Substitutions in a designed minibinder against a YCII-related domain-containing protein from Actinomycetota

The target is a YCII-related domain-containing protein from Actinomycetota, with the sequence MRTFTDDEMAPLLATAKTYSLVILKRGPNYGDETATPIIWEHGRRNFGLRDDGVLAVVLPTTDESDVCGVGVFAASVQETTAIMDEDPGVAAGVFGYEVHPCLGFPGDALP
The starting binder, a minibinder of 77 residues, has the sequence SNEGLSKRERYRRADERMAREMRDFLYALRALGPGGNDDPYIAKMAEFYNLSPKDLAALRALTDEQIETVAALVPHL

Backbone model:
């Protein structure tokens, strides 16, 4: 790992843009037998949001914690909240969520 | 019954059930072939998951390895 100089780091920091971070959580109805098709529709919707360029990164967690996943949205906190309020998993109490404003560096990708 | 189970155990059991149900559906879908779209179980599951005939055709084409991958991912969608 090399150490970046101030002259190298400053222009990289200047590329930062605002995004919204969603933290998806297991809701009270997560384990219900009717939740599976709702989770499937949630996943279908996420692929649609990815295709639209709105959901820049979606990372389902695979552990057994209350956190089900995170998403980075190219949208305001207000727009992202509206999107999440219409999520079928949120509407059915299968998921809860938090939305946080955040910074990201355009062009970041999973390897 | 989930009574007496820890939260972590309830989540694990729910995840395992979801994966098993999807796996069973996908293997049955493939085994019955294209004419199987009218099978009562397949039709029920297509309605349950809101799958079009085009979706069913795509899912029917999955390999064993792809079926296991999709089924394992369902709880984490």
All structures and binding outcomes described here are computed from predicted complexes; none has been measured.

Once D15->R is introduced, the interaction between this binder and the target is predicted to persist essentially unaltered. In the starting design, D15 on the binder's first helix forms a salt bridge with target R26 and a hydrogen bond to target Y30. R15 instead lies near the like charge of R26, but it packs against Y30 and pairs with target E64. The new salt bridge may offset the lost one. The parent remains the starting design.

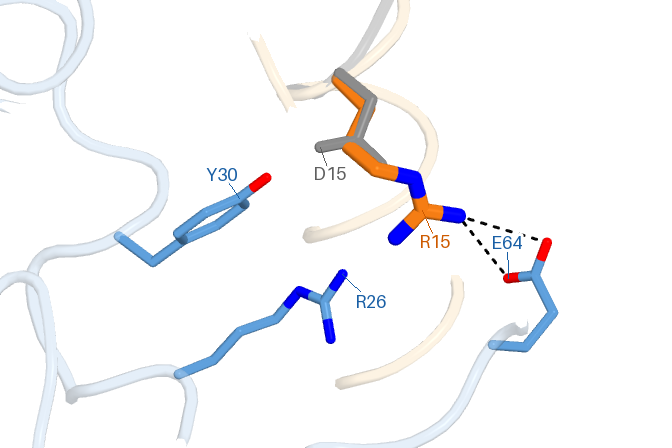
Close-up of D15->R, with the old side chain in gray, the new one in orange and target residues R26, Y30 and E64 in blue. Here and below, any dashes link polar atoms that lie close in one sampled model; the discussion ignores those that don't recur across predictions.

As a variant of the parent, the Y11->M mutant is predicted to be a weaker binder of the target. Y11, also on the first helix, packs against target R26, Y30 and D66 and hydrogen-bonds to D66. The model does not place the mutant confidently, so M11 has no contacts worth interpreting. Methionine is greasy but has no hydroxyl group, and the loss of the polar contact with D66 may contribute. The substitution is not kept.

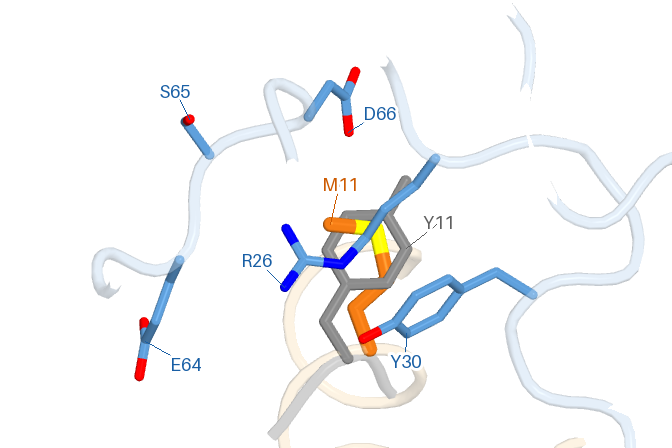
Close-up of Y11->M beside target residues R26, Y30, E64, S65 and D66.

By the model's reckoning, the A14->F mutant is a stronger binder than the parent. A14, on the first helix, makes only slight contact with target Y30 and G31, whereas F14 packs against both and reaches I39. Nearby, binder R17 gives up its side-chain hydrogen bonds to the backbone of target G31 and D32, and M18 no longer packs against Y30. The larger nonpolar surface probably outweighs these losses. F14 is carried forward into the new parent.

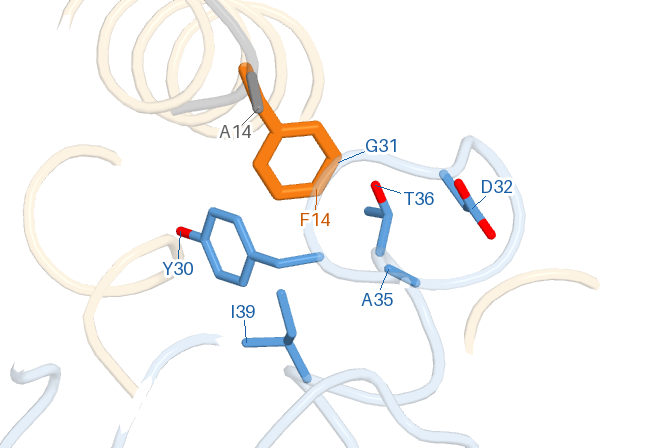
Close-up of A14->F beside target residues Y30, G31, D32, A35, T36 and I39.

Once L77->F is introduced, the predicted interaction between this binder and the target weakens. L77 is the C-terminal residue; it packs against target W40 and G43, and its backbone hydrogen-bonds to H42. F77 keeps all of this and adds packing on target F47 and a backbone hydrogen bond to N46. The contacts therefore do not explain the result, although the bulkier ring may fit at some cost they do not show. L77 stays.

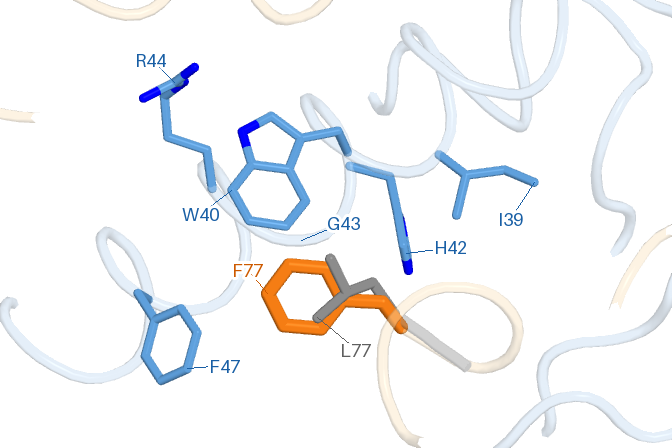
Close-up of L77->F beside target residues I39, W40, H42, G43, R44 and F47.

As a variant of the parent, the D15->L mutant is expected to be a weaker binder of the target. The salt bridge from D15 to target R26 and the hydrogen bond to Y30 both disappear, and L15 only grazes R26, Y30 and E64. Leucine can neither pair with a charge nor form a side-chain hydrogen bond, which plausibly accounts for the loss in these polar surroundings. D15 is retained.

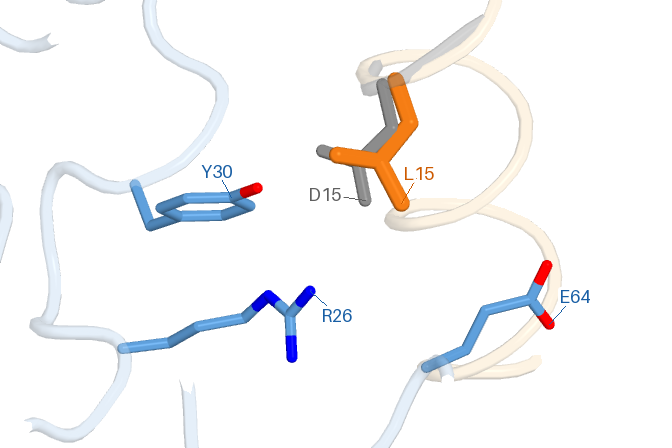
Close-up of D15->L beside target residues R26, Y30 and E64.

By the model's reckoning, the mutant combining D15->V with H76->A is a weaker binder than the parent. V15 loses the same two polar interactions and makes only marginal contact with target R26 and Y30. On the fifth helix, the H76 side chain hydrogen-bonds to the backbone of target T61 and packs against T62; A76 packs against P60 instead. Binder R8 and Y11 also lose contacts, with E64 and D66 respectively. Both substitutions remove polar groups, but their shares of the loss cannot be separated. Neither is kept.

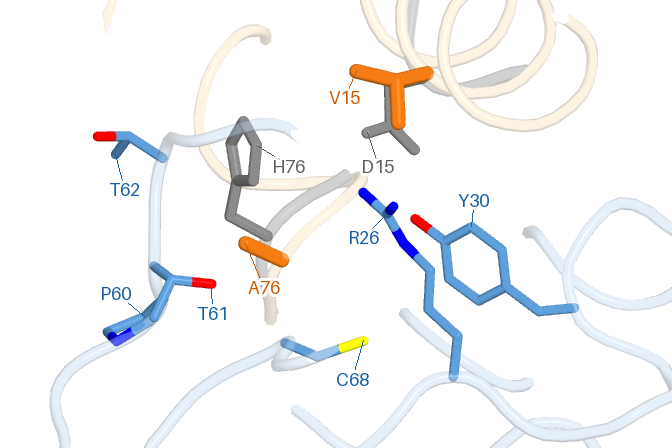
Close-up of D15->V and H76->A beside target residues R26, Y30, P60, T61, T62 and C68.

Once V74->E is introduced, the interaction is predicted to persist unaltered. V74, on the fifth helix, packs against target W40, and so does E74. The carbon chain of glutamate may replace valine's modest contact while its charged end stays in water. With nothing gained, the parent keeps V74.

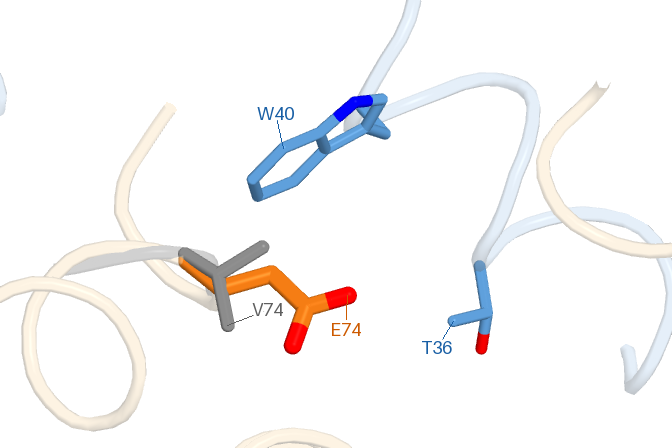
Close-up of V74->E beside target residues T36 and W40.

As a variant of the parent, the mutant carrying F14->T and P75->F is predicted to be a far weaker binder of the target. T14 still packs against target Y30 and G31 but no longer reaches I39. On the fifth helix, P75 only brushes Y30 and I39, while F75 packs against T36 and I39. Binder Y11 shifts from Y30 towards S65 and D66, and R17 regains a hydrogen bond to the backbone of G31, but F48 loses T36 and H76 loses T62. The new phenylalanine evidently does not compensate for the disturbance, though this mutant alone cannot say which substitution does more harm. Both are dropped.

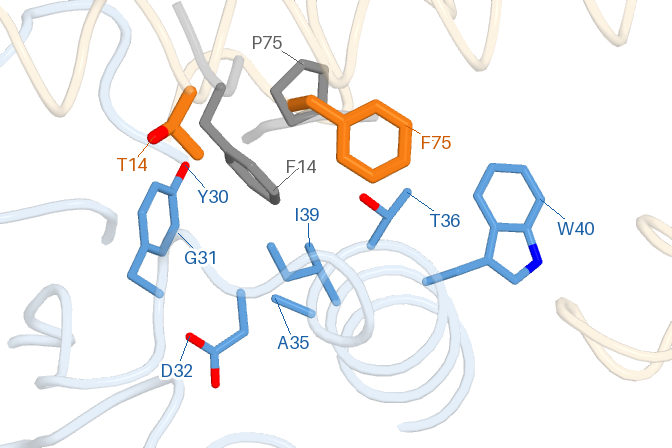
Close-up of F14->T and P75->F beside target residues Y30, G31, D32, A35, T36, I39 and W40.

By the model's reckoning, the Y49->F mutant is a weaker binder than the parent. Y49, on the third helix, packs against target T36, P37 and W40, and its backbone hydrogen-bonds to R44. F49 keeps T36 and W40 but loses P37 and the backbone hydrogen bond. Only a hydroxyl group has been removed, so the aromatic ring alone seems insufficient here. Y49 stays.

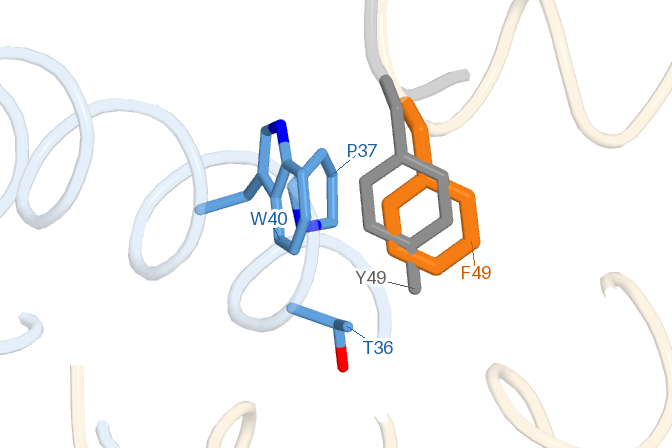
Close-up of Y49->F beside target residues T36, P37 and W40.

Once P75->A is introduced, the predicted interaction between this binder and the target is essentially unchanged. P75 touches target Y30 and I39 only lightly, and A75 keeps a slight contact with Y30 alone. A side chain that contributes so little can probably be trimmed at little cost. The parent is unchanged.

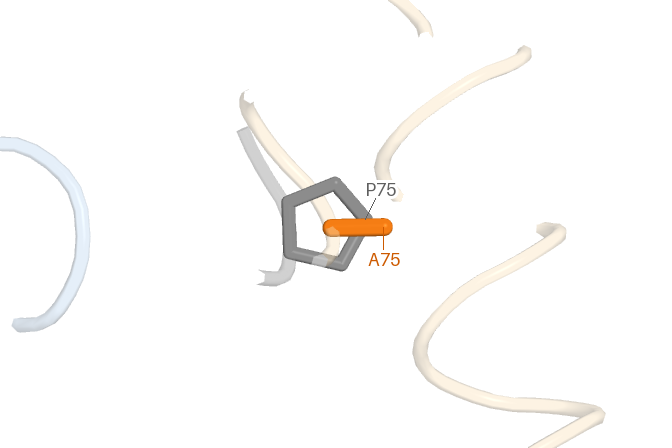
Close-up of P75->A, with no target residue close enough to be drawn.

As a variant of the parent, the mutant carrying F14->W and L77->V is predicted to be a much weaker binder of the target. F14 packs against target Y30, G31 and I39, and L77 against W40 and G43. The model places neither W14 nor V77 confidently. Tryptophan may be too large for the space phenylalanine fills, and valine is shorter than leucine, but the two effects cannot be told apart. Neither substitution is kept.

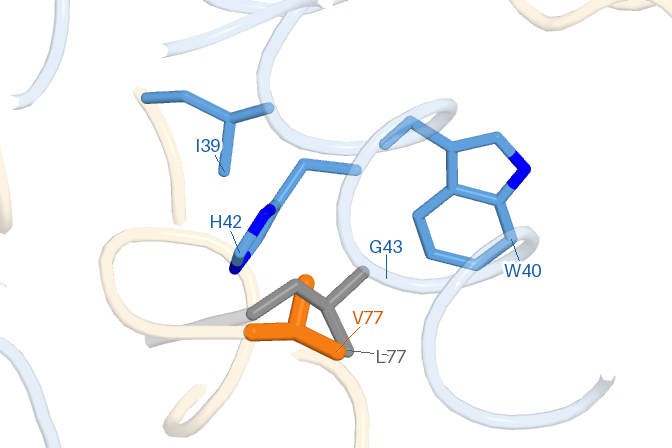
Close-up of L77->V beside target residues I39, W40, H42 and G43.

By the model's reckoning, the V74->F mutant is a stronger binder than the parent. V74 packs only against target W40, while F74 covers W40, T36 and I39. The broad aromatic side chain probably buries more of this largely nonpolar patch than valine can. F74 joins F14 in the new parent.

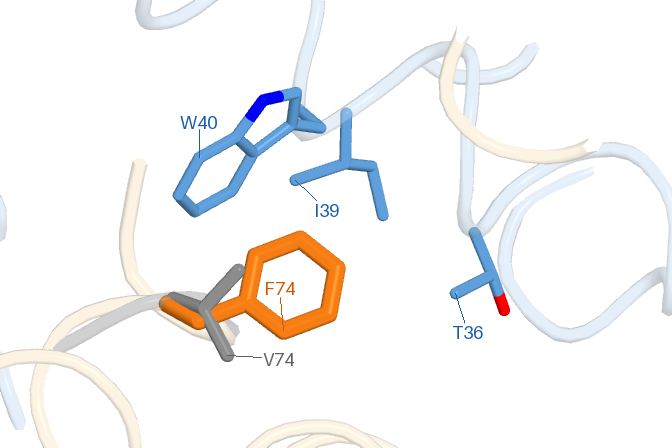
Close-up of V74->F beside target residues T36, I39 and W40.

Once Y49->Q is introduced, the predicted interaction between this binder and the target weakens greatly. Y49 packs against target T36, P37 and W40; Q49 only skims these residues, along with E41 and R44. Binder F74 also loses its packing on I39. Glutamine is polar but has no ring, which suggests that the aromatic surface matters at this position as well as the hydroxyl group. Y49 is retained.

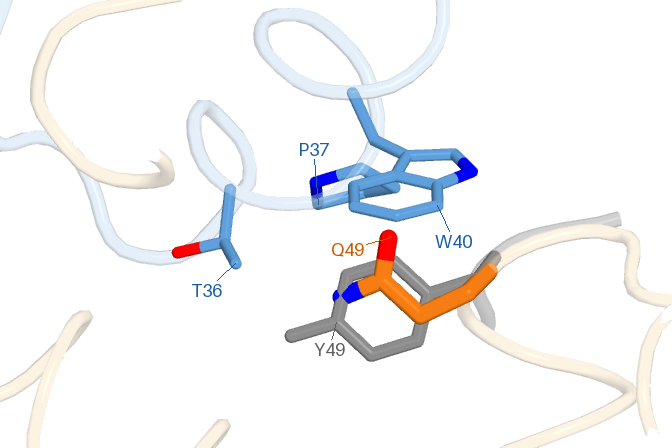
Close-up of Y49->Q beside target residues T36, P37 and W40.

As a variant of the parent, the mutant carrying D15->Q and F48->Y is predicted to be a stronger binder of the target. Q15 gives up the salt bridge with target R26 but keeps the hydrogen bond to Y30. On the third helix, Y48 packs against T36 and P37 just as F48 does. Binder R8 gains a salt bridge with E64, while L77 loses its packing on W40. The new salt bridge may help, but the gain cannot be assigned to either substitution. Both are carried forward.

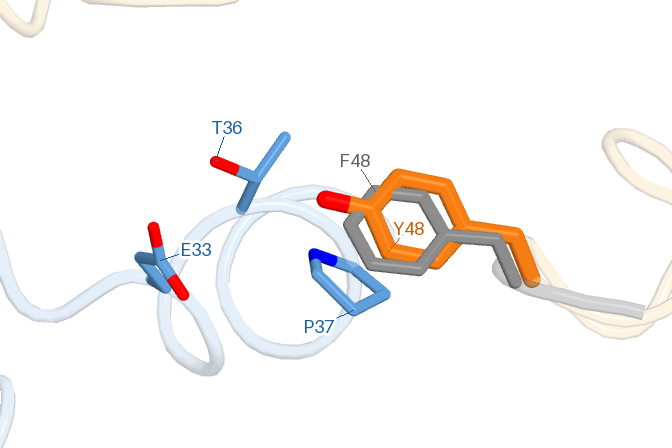
Close-up of F48->Y beside target residues E33, T36 and P37.

By the model's reckoning, the M18->T mutant is a weaker binder than the parent. M18, on the first helix, packs against target T36 and I39, whereas T18 barely meets T36. Y11 gains a hydrogen bond to D66, and the backbone of P75 gains one to Y30, yet these do not rescue the mutant. The likely cause is the loss of nonpolar surface. M18 stays.

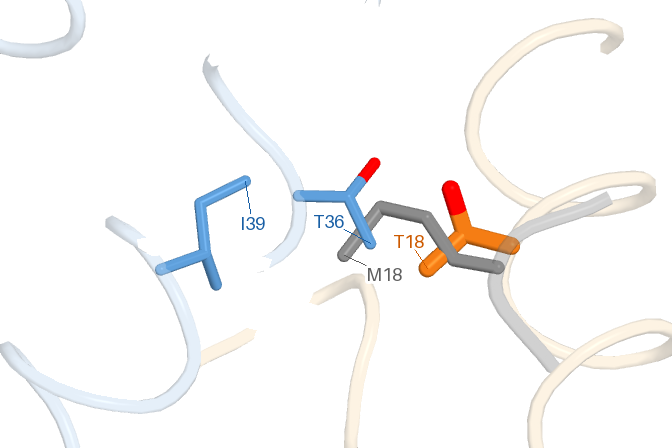
Close-up of M18->T beside target residues T36 and I39.

Once F14->T is introduced on its own, the interaction is predicted to weaken. F14 now packs against target Y30, G31, A35 and I39, and T14 keeps only the first two. Y11 gains contacts with S65 and D66, but Q15 loses its hydrogen bond to Y30 and binder D55 its salt bridge with R44. Threonine is probably too small to cover A35 and I39. The parent keeps F14.

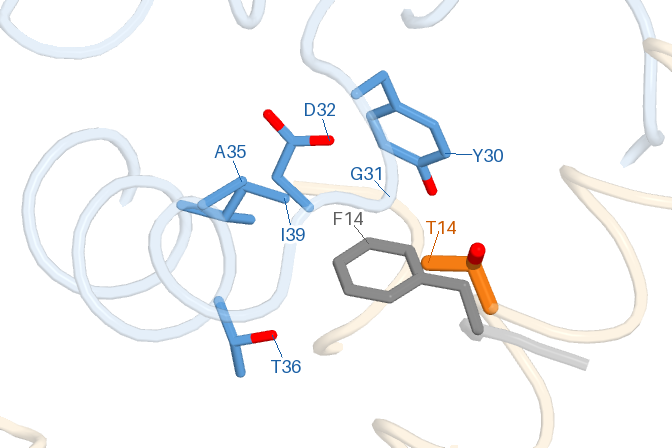
Close-up of F14->T beside target residues Y30, G31, D32, A35, T36 and I39.

As a variant of the parent, the L77->M mutant is predicted to be an equally effective binder of the target. In this parent, L77 packs against target G43 and its backbone hydrogen-bonds to H42. M77 keeps both and also packs against W40. The two side chains are similar in size and greasiness, which fits the unchanged outcome. L77 remains.

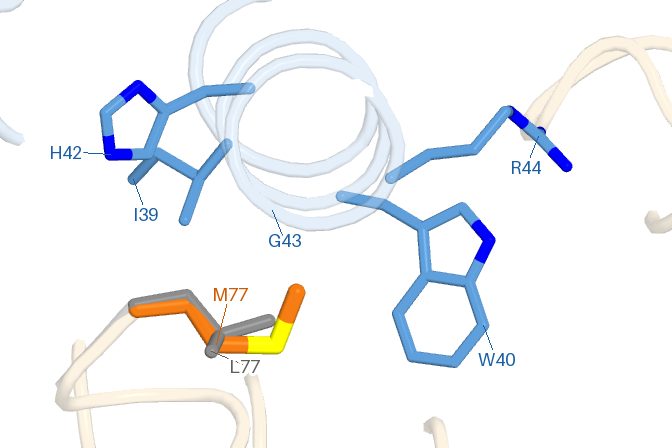
Close-up of L77->M beside target residues I39, W40, H42, G43 and R44.

The best design overall is therefore the parent carrying F14, Q15, Y48 and F74, with the sequence SNEGLSKRERYRRFQERMAREMRDFLYALRALGPGGNDDPYIAKMAEYYNLSPKDLAALRALTDEQIETVAALFPHL
It is predicted to bind far more strongly than the starting design.

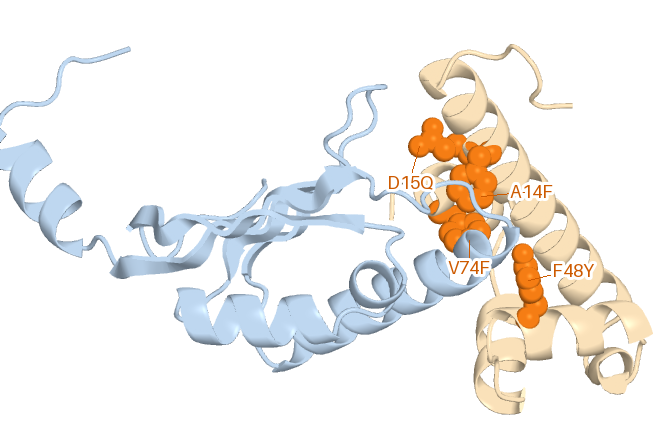
The whole final complex, with the target in pale blue, the binder in pale orange and the side chains that differ from the starting design as orange spheres.

Taken together, the predictions favor a binder that covers the target's nonpolar patch around Y30, A35, T36, P37, I39 and W40 with well-sized side chains. Position 14 wants phenylalanine: alanine and threonine are both predicted to do worse, and tryptophan fares badly in a mutant that also changes L77. Position 74 favors phenylalanine over valine, and glutamate merely equals valine. Position 18 wants methionine rather than threonine. Position 49 needs a full tyrosine, since losing the hydroxyl group is predicted to weaken binding and losing the ring to weaken it far more. Position 77 accepts leucine or methionine but not phenylalanine, and valine is doubtful.

The rim around target R26, E64 and D66 calls for polar groups. Tyrosine at position 11 is preferred to methionine. Position 15 tolerates aspartate or arginine, and glutamine appears in the best design, though its own share is unproven because it arrived with Y48. Leucine there is unfavorable, and valine probably is too. H76 seems worth keeping for its hydrogen bond to the backbone of T61, although it was tested only alongside a change at position 15. P75 contributes little and can shrink to alanine; enlarging it to phenylalanine looks risky, again on evidence from a paired change. What the predictions advise avoiding, then, is small or polar side chains over the nonpolar patch, purely greasy ones at the charged rim, and the assumption that a bulkier side chain with more contacts will also have stronger predicted binding.